# A helical minibinder against a DUF1398 family protein

Let's begin with a proline, its ring set into a helix on the surface of our target, a DUF1398 family protein. Around it lie hydrophobic and polar side chains from that helix, a strand and several loops. Every structure and binding outcome here is a model's prediction, not an experimental finding.

The target: MIDQNTKTVIEACAQKSHDGLITFPEVLGQLVSVGVQSYFVDYRLAYITYYLNSNEAYQIPTEMPTLPVPSPFKKEEMISAIRRAQGDQVRYPEFLRLTMLAGCVGYTVWITGKHVTYFGAQGETHIEHFPGQ

The starting binder, of 83 residues: SEPSESELAALLLQFLDRVREASESGRDSASSVATIKESFKKLKNILLEFRKRSNSPKIDVMLYVLEATFSYFMRKVRRRAEQ

The two are predicted to dock like this:
């Protein structure tokens, strides 16, 4: 059973991300402190699944833009959206919209793996590594 | 005695809180910035020493979070000084 403090931290991070009240590094710090190993944002299901070091999982609903089914995965548009989010030029809900328009159907943040994998509907991938050393 | 990973995580969260408080107050006085710089150096050294003794991916994540948070803070301080 996942304890209540862990659930509270997870839910707060997700809500604060949508409200623009928390940065991505700060989310990683909060999640690693409660034992989250990775999480998957599923655009089509509109859920986030958090996987713990304990091999338990916790899933919460998330808000997703309502858009037509995207066509091909457009890596350059994905990178553009990611760079704009990293530069504080777009907030998280717009980031979701831009990546969805670029063909993203979800992404996994590998916290201890120190990278993010973005997925297209045909299994396309784009990998963003956390900055090194 | 040596700190545990959970104690290191708590120190990291305290650092994040200090940076957030300084940023939200709009107070980035020389004294406040100096305190955050000292805290950053101290915590970075603690994490690096722990990493020497332990090949823990969690410590690498903590180092990334520490570096990224500090870098963002100092960028904001520099931009305000330029205005």
């Amino acid at each position: 059973m996942i304890d209540q403090n862990t659930k509270t931290v997870i839910e707060a991070c997700a809500q604060k991300s949508h409200d623009g009240l928390i940065t991505f590094p700060e989310v990683l710090g909060q999640l690693v402190s409660v034992g989250v190993q990775s999480y998957f944002v599923d655009y089509r299901l509109a859920y986030i699944t958090y996987y713990l070091n304990s091999n338990e999982a916790y899933q919460i609903p998330t808000e997703m833009p309502t858009l037509p089914v995207p066509s091909p995965f457009k890596k350059e548009e994905m990178i553009s959206a990611i760079r704009r989010a990293q530069g504080d030029q777009v907030r998280y809900p717009e980031f979701l919209r831009l990546t969805m328009l670029a063909g993203c159907v979800g992404y996994t943040v590998w916290i201890t793996g120190k990278h993010v994998t973005y997925f297209g509907a045909q299994g396309e991938t784009h990998i963003e590594h956390f900055p090194g050393q | 005695s040596e700190p545990s990973e959970s104690e290191l995580a708590a120190l990291l969260l305290q650092f994040l809180d200090r940076v957030r408080e300084a940023s939200e107050s709009g107070r980035d006085s020389a004294s406040s910035v100096a305190t955050i710089k000292e805290s950053f150096k101290k915590l970075k050294n603690i994490l690096l020493e722990f990493r020497k003794r332990s090949n823990s991916p969690k410590i690498d994540v903590m180092l990334y979070v520490l570096e990224a948070t500090f870098s963002y803070f100092m960028r904001k301080v520099r931009r305000r000084a330029e205005q």

The binder's first helix lays A9, L13, L16 and R20 along target E26, Q30 and S33. Its third helix, from P57 to Y72, crosses that proline, P25. Each variant is compared with the baseline, our best design so far.

## V61Q+Y72N

Should V61Q+Y72N be made, predicted recognition of the target deteriorates sharply. In the baseline, V61 rests against target I111 and Y72 hydrogen-bonds to target D88. The variant cannot be placed reliably, so we cannot tell which loss matters.

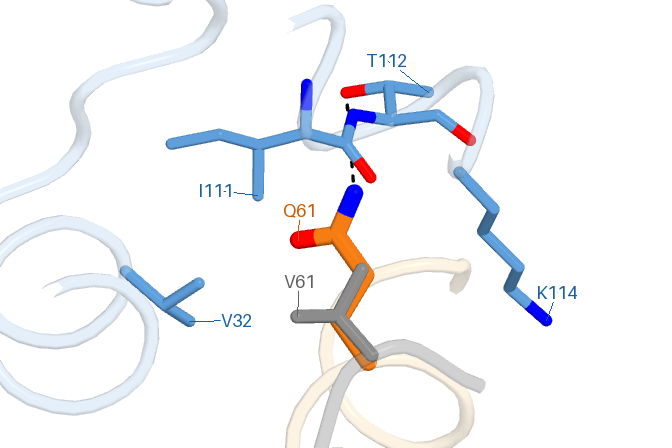
V61Q beside target V32, I111, T112 and K114, with the old side chain gray, the new one orange and target residues blue. Each close-up shows one of several predicted models, with close polar atoms joined by dashes; a bond that most other predictions lack is treated as absent in the text.

## L13H+Y72N

The L13H+Y72N variant is predicted to bind far more weakly than the baseline. H13 keeps leucine's contact with target Q30 and adds a hydrogen bond to the backbone of G29. The shorter N72 hardly reaches target D88. A new hydrogen bond, then, guarantees nothing.

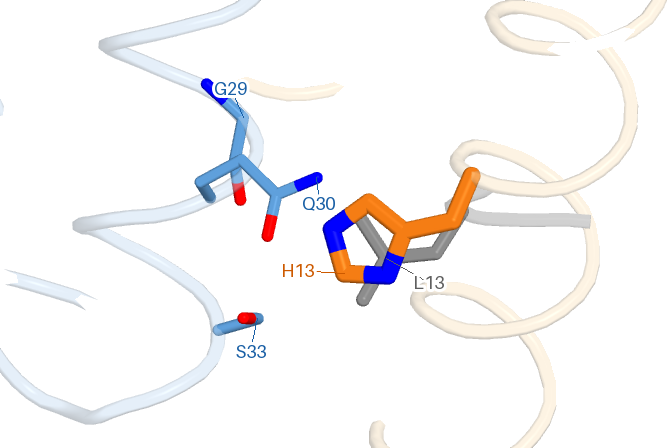
L13H with target G29, Q30 and S33.

## L13T+Y72K

Against the baseline, L13T+Y72K greatly lowers computed affinity. K72 trades tyrosine's hydrogen bond for a salt bridge with target D88 and meets T23, but T13 only grazes target Q30. Perhaps an exposed ion pair cannot repay the loss of leucine's packing.

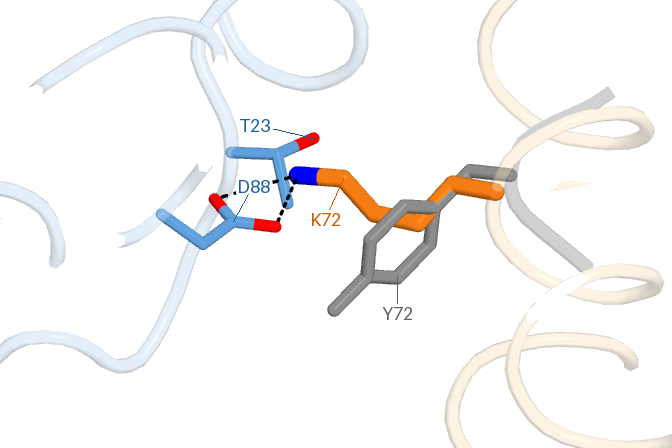
Y72K with target T23 and D88.

## R20K+D60W

Next we assess R20K+D60W, whose modelled binding is far weaker. The baseline has salt bridges from R20 to target E26 and from D60 to target K114. Lysine keeps its position's charge, while tryptophan replaces charge with bulk. With no trustworthy placement, the cause stays open.

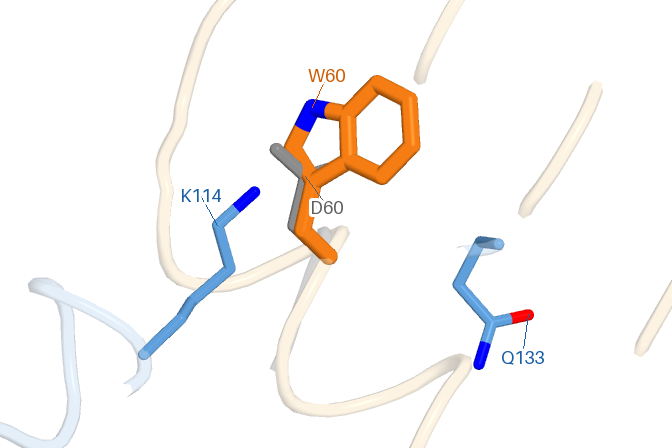
D60W with target K114 and Q133.

## L13F+Y64F

Predicted binding after L13F+Y64F is much weaker. L13, against target Q30, becomes bulkier, and Y64, against target L28, F130 and P131, loses its hydroxyl. Both substitutions look conservative, yet the model finds no dependable arrangement that could explain the result.

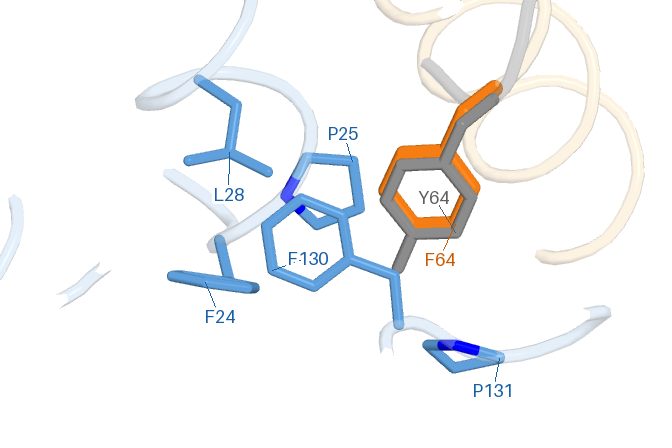
Y64F among target F24, P25, L28, F130 and P131.

## I36V+K58E

Compared with the baseline, I36V+K58E is predicted to bind more tightly. Position 36, in the second helix, makes no lasting target contact either way. E58 keeps lysine's contact with target V32, adds T112 and hydrogen-bonds to N53. That plausibly explains the gain, though I36V may contribute. Both substitutions enter the baseline.

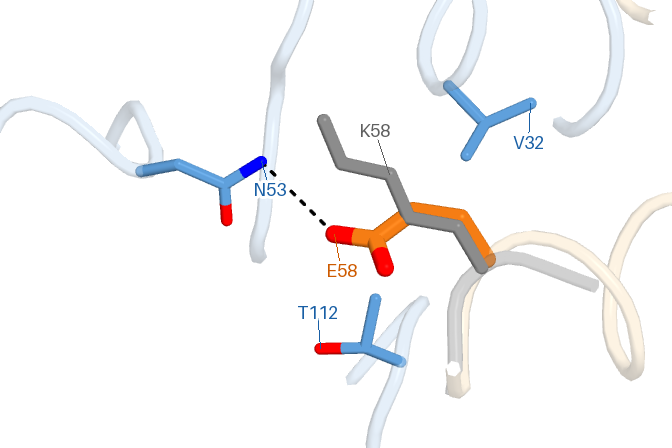
K58E with target V32, N53 and T112.

## Y64E+Y72F

With Y64E+Y72F, modelled recognition deteriorates badly, and the binder has no convincing placement. Position 72 loses the hydroxyl that bonds to target D88. Position 64 offers a charge where a ring lay against target L28, F130 and P131, probably a poor match for such nonpolar neighbors.

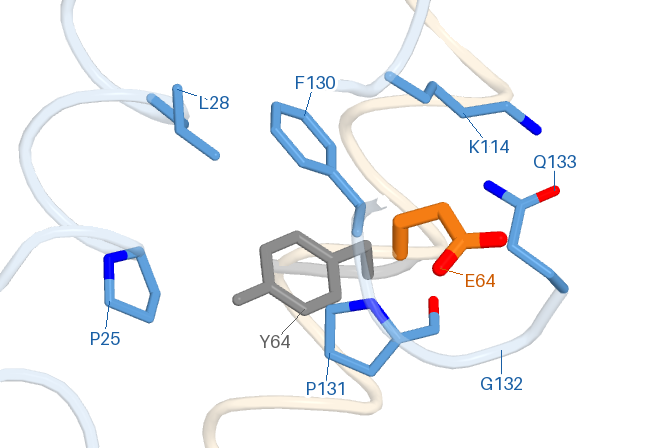
Y64E with target P25, L28, K114, F130 and P131.

## Y64W+Y72I

The Y64W+Y72I variant is predicted to show stronger binding than the baseline. W64 keeps target L28, F130 and P131, extends to F24 and P25, and hydrogen-bonds to the P131 backbone. I72 leaves target D88 and settles against P25. Binder D60 loses its packing and salt bridge with target K114.

My inference is that broader nonpolar coverage outweighs the lost polar links, although we cannot divide the credit between the substitutions. We carry both forward.

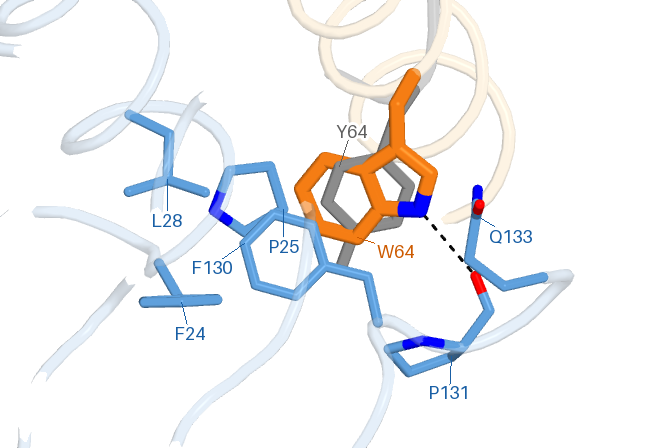
Y64W among target F24, P25, L28, F130 and P131.

## L13S+P57Q

Relative to this new baseline, L13S+P57Q sharply lowers predicted affinity. Q57 still meets target T112, as proline does. L13 spans target Q30 and S33, whereas little S13 just brushes Q30. This echoes the threonine variant and suggests that leucine's reach matters.

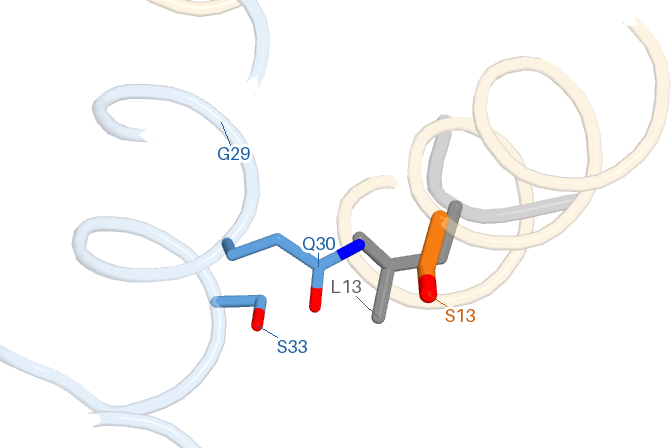
L13S with target G29, Q30 and S33.

## F40H+T69S

For F40H+T69S, computed binding is on par with the baseline, which we keep. Position 40 has no steady contact before or after. T69 skims target P25, and S69 skims P25 and E26. The salt bridge from binder R20 to target E26, absent in the current baseline, returns without evident benefit.

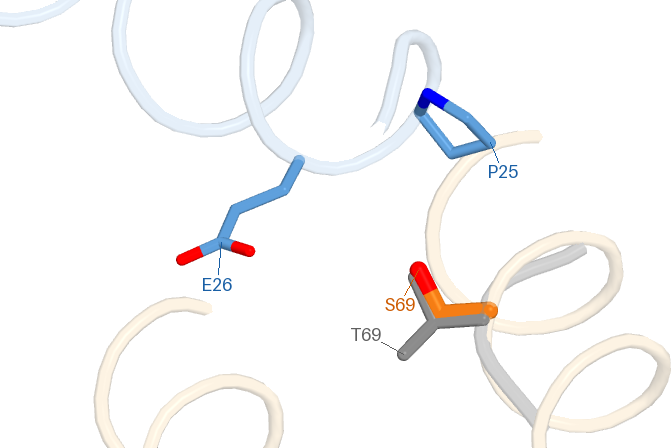
T69S with target P25 and E26.

## E5Q+S32A

Modelled binding after E5Q+S32A is about the same. Neither binder position, in the first and second helices respectively, holds on to the target before or after, which probably explains the tolerance. The baseline stands.

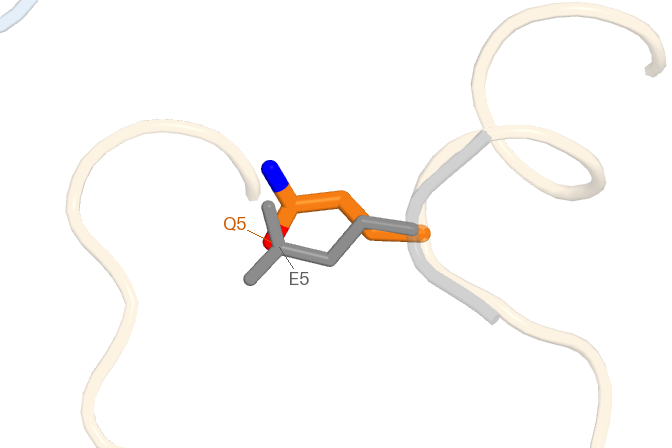
E5Q, with no target residue close enough to draw.

## E58P+V65P

Compared with the baseline, E58P+V65P is predicted to bind more weakly. P58 gives up target T112 and scarcely reaches V32, and neighboring P57 loses T112 too. P65 retains valine's contacts with target L28 and G29, while binder L12 and L16 gain contacts around G29. Proline lacks the backbone hydrogen that a helix normally uses, so the third helix may also be strained.

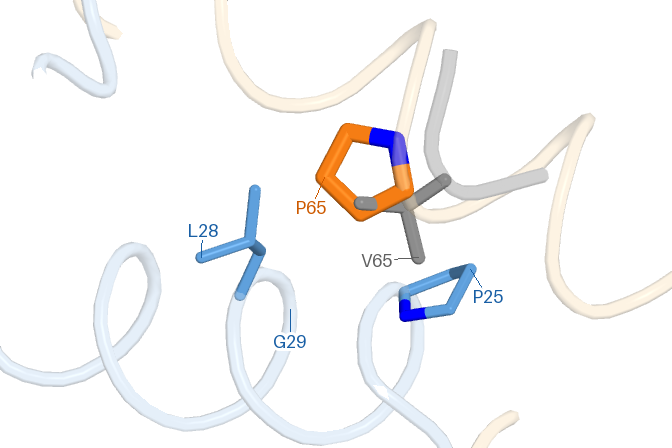
V65P with target P25, L28 and G29.

## T35A+D60E

Should we make T35A+D60E, predicted recognition continues essentially unaltered. Position 35 has no persistent target contact, and E60, despite its extra length, only grazes target K114, just as D60 does. We keep the baseline.

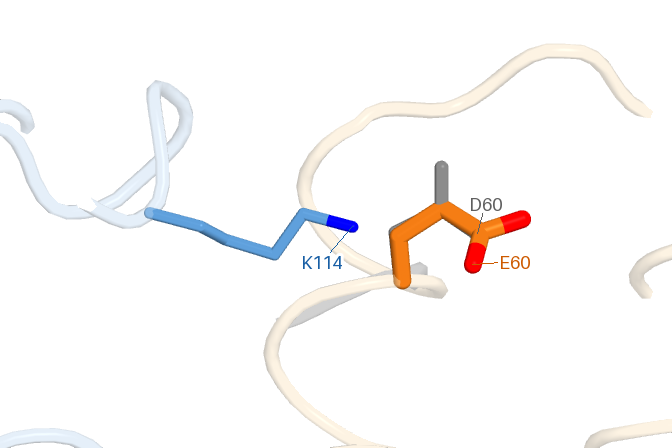
D60E with target K114.

## Q14E+F50H

The Q14E+F50H variant is expected to bind on par with the baseline. One substitution adds charge to the first helix, and the other makes the second more polar, but neither position steadily engages the target, before or after. Neither is carried forward.

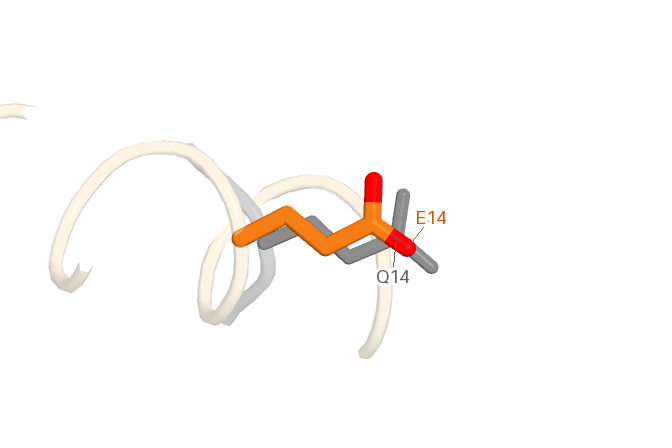
Q14E, with no target residue near enough to show.

## E58S+V61F

Against the baseline, E58S+V61F greatly lowers predicted affinity. S58 lets go of target V32 and T112. F61 keeps target I111 but exchanges T112 and K114 for L28 and V32. Binder A9, P57 and V65 also lose contacts, suggesting that the large ring, the lost glutamate or both unsettle the fit.

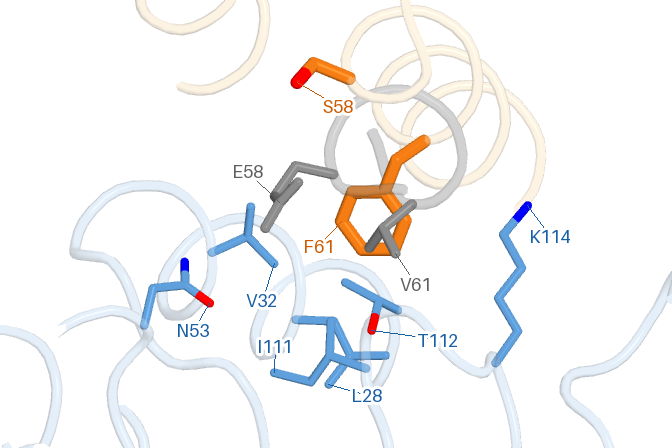
V61F and E58S with target L28, V32, N53, I111, T112 and K114.

## V61N+A68Y

Now consider V61N+A68Y, whose computed binding is far weaker. N61 hydrogen-bonds to target T112 and K114 and meets V32, but abandons I111. Y68 adds target P131 to alanine's contact with P25. Elsewhere contacts reshuffle: binder R20 regains target E26, while P57 loses T112 and E58 loses V32. Polarity at 61 or crowding at 68 could be responsible.

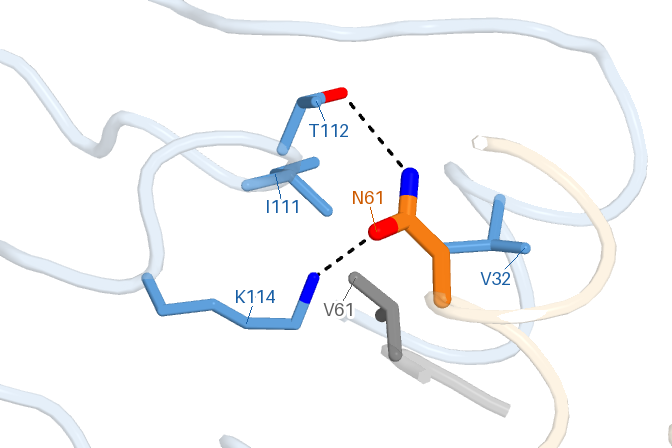
V61N with target V32, I111, T112 and K114.

## P57T+W64V

Predicted binding after P57T+W64V is weaker. V64 retains only target F130, giving up the rest of tryptophan's patch and its backbone hydrogen bond. T57 loosens proline's contact with target T112, which binder E58 and V61 also lose. D60 recovers its salt bridge with target K114, but apparently that cannot replace so much packing.

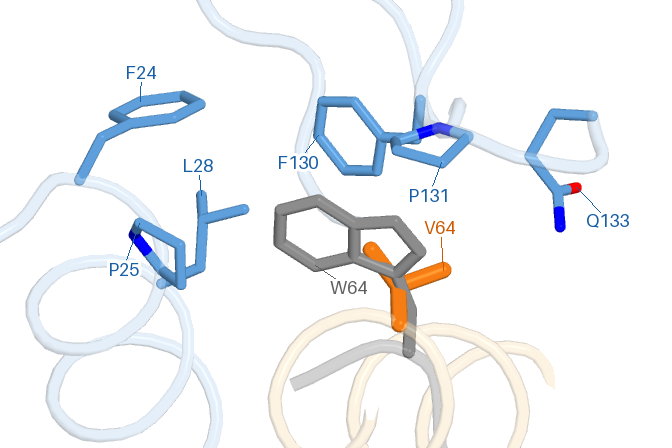
W64V among target F24, P25, L28, F130 and P131.

## What this target wants from a binder

The best design carries I36V+K58E+Y64W+Y72I. It is predicted to bind better than the start, with a confidently modelled interface.

Its sequence: SEPSESELAALLLQFLDRVREASESGRDSASSVATVKESFKKLKNILLEFRKRSNSPEIDVMLWVLEATFSIFMRKVRRRAEQ

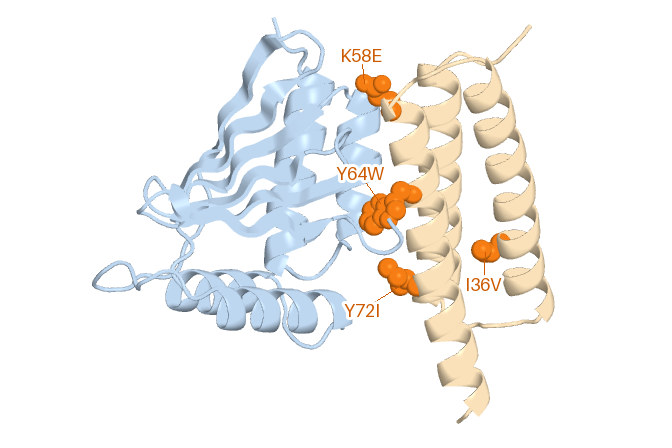
The final complex, with the target pale blue, the binder pale orange and side chains that differ from the start as orange spheres.

Every substitution comes paired, so our lessons about single positions are inferences. The predictions favor a third helix that covers the target's nonpolar patch. Tryptophan at binder position 64 spans target F24, P25, L28, F130 and P131 and bonds to the backbone. Small A68 and aliphatic I72 meet target P25, while V65 covers L28 and G29.

Toward the start of that helix, they favor a compact valine at 61 against target I111, T112 and K114, glutamate at 58 beside V32 and T112, and proline at 57. On the first helix, they favor keeping leucine at 13 against target Q30 and S33, flanked by A9 and L16.

They disfavor variants that shrink or charge position 64, make 61 polar or bulky, swap L13 for a small polar or aromatic residue, or add prolines to the third helix. Extra salt bridges and hydrogen bonds do not rescue variants that lose packing, so the predictions favor securing the nonpolar fit first.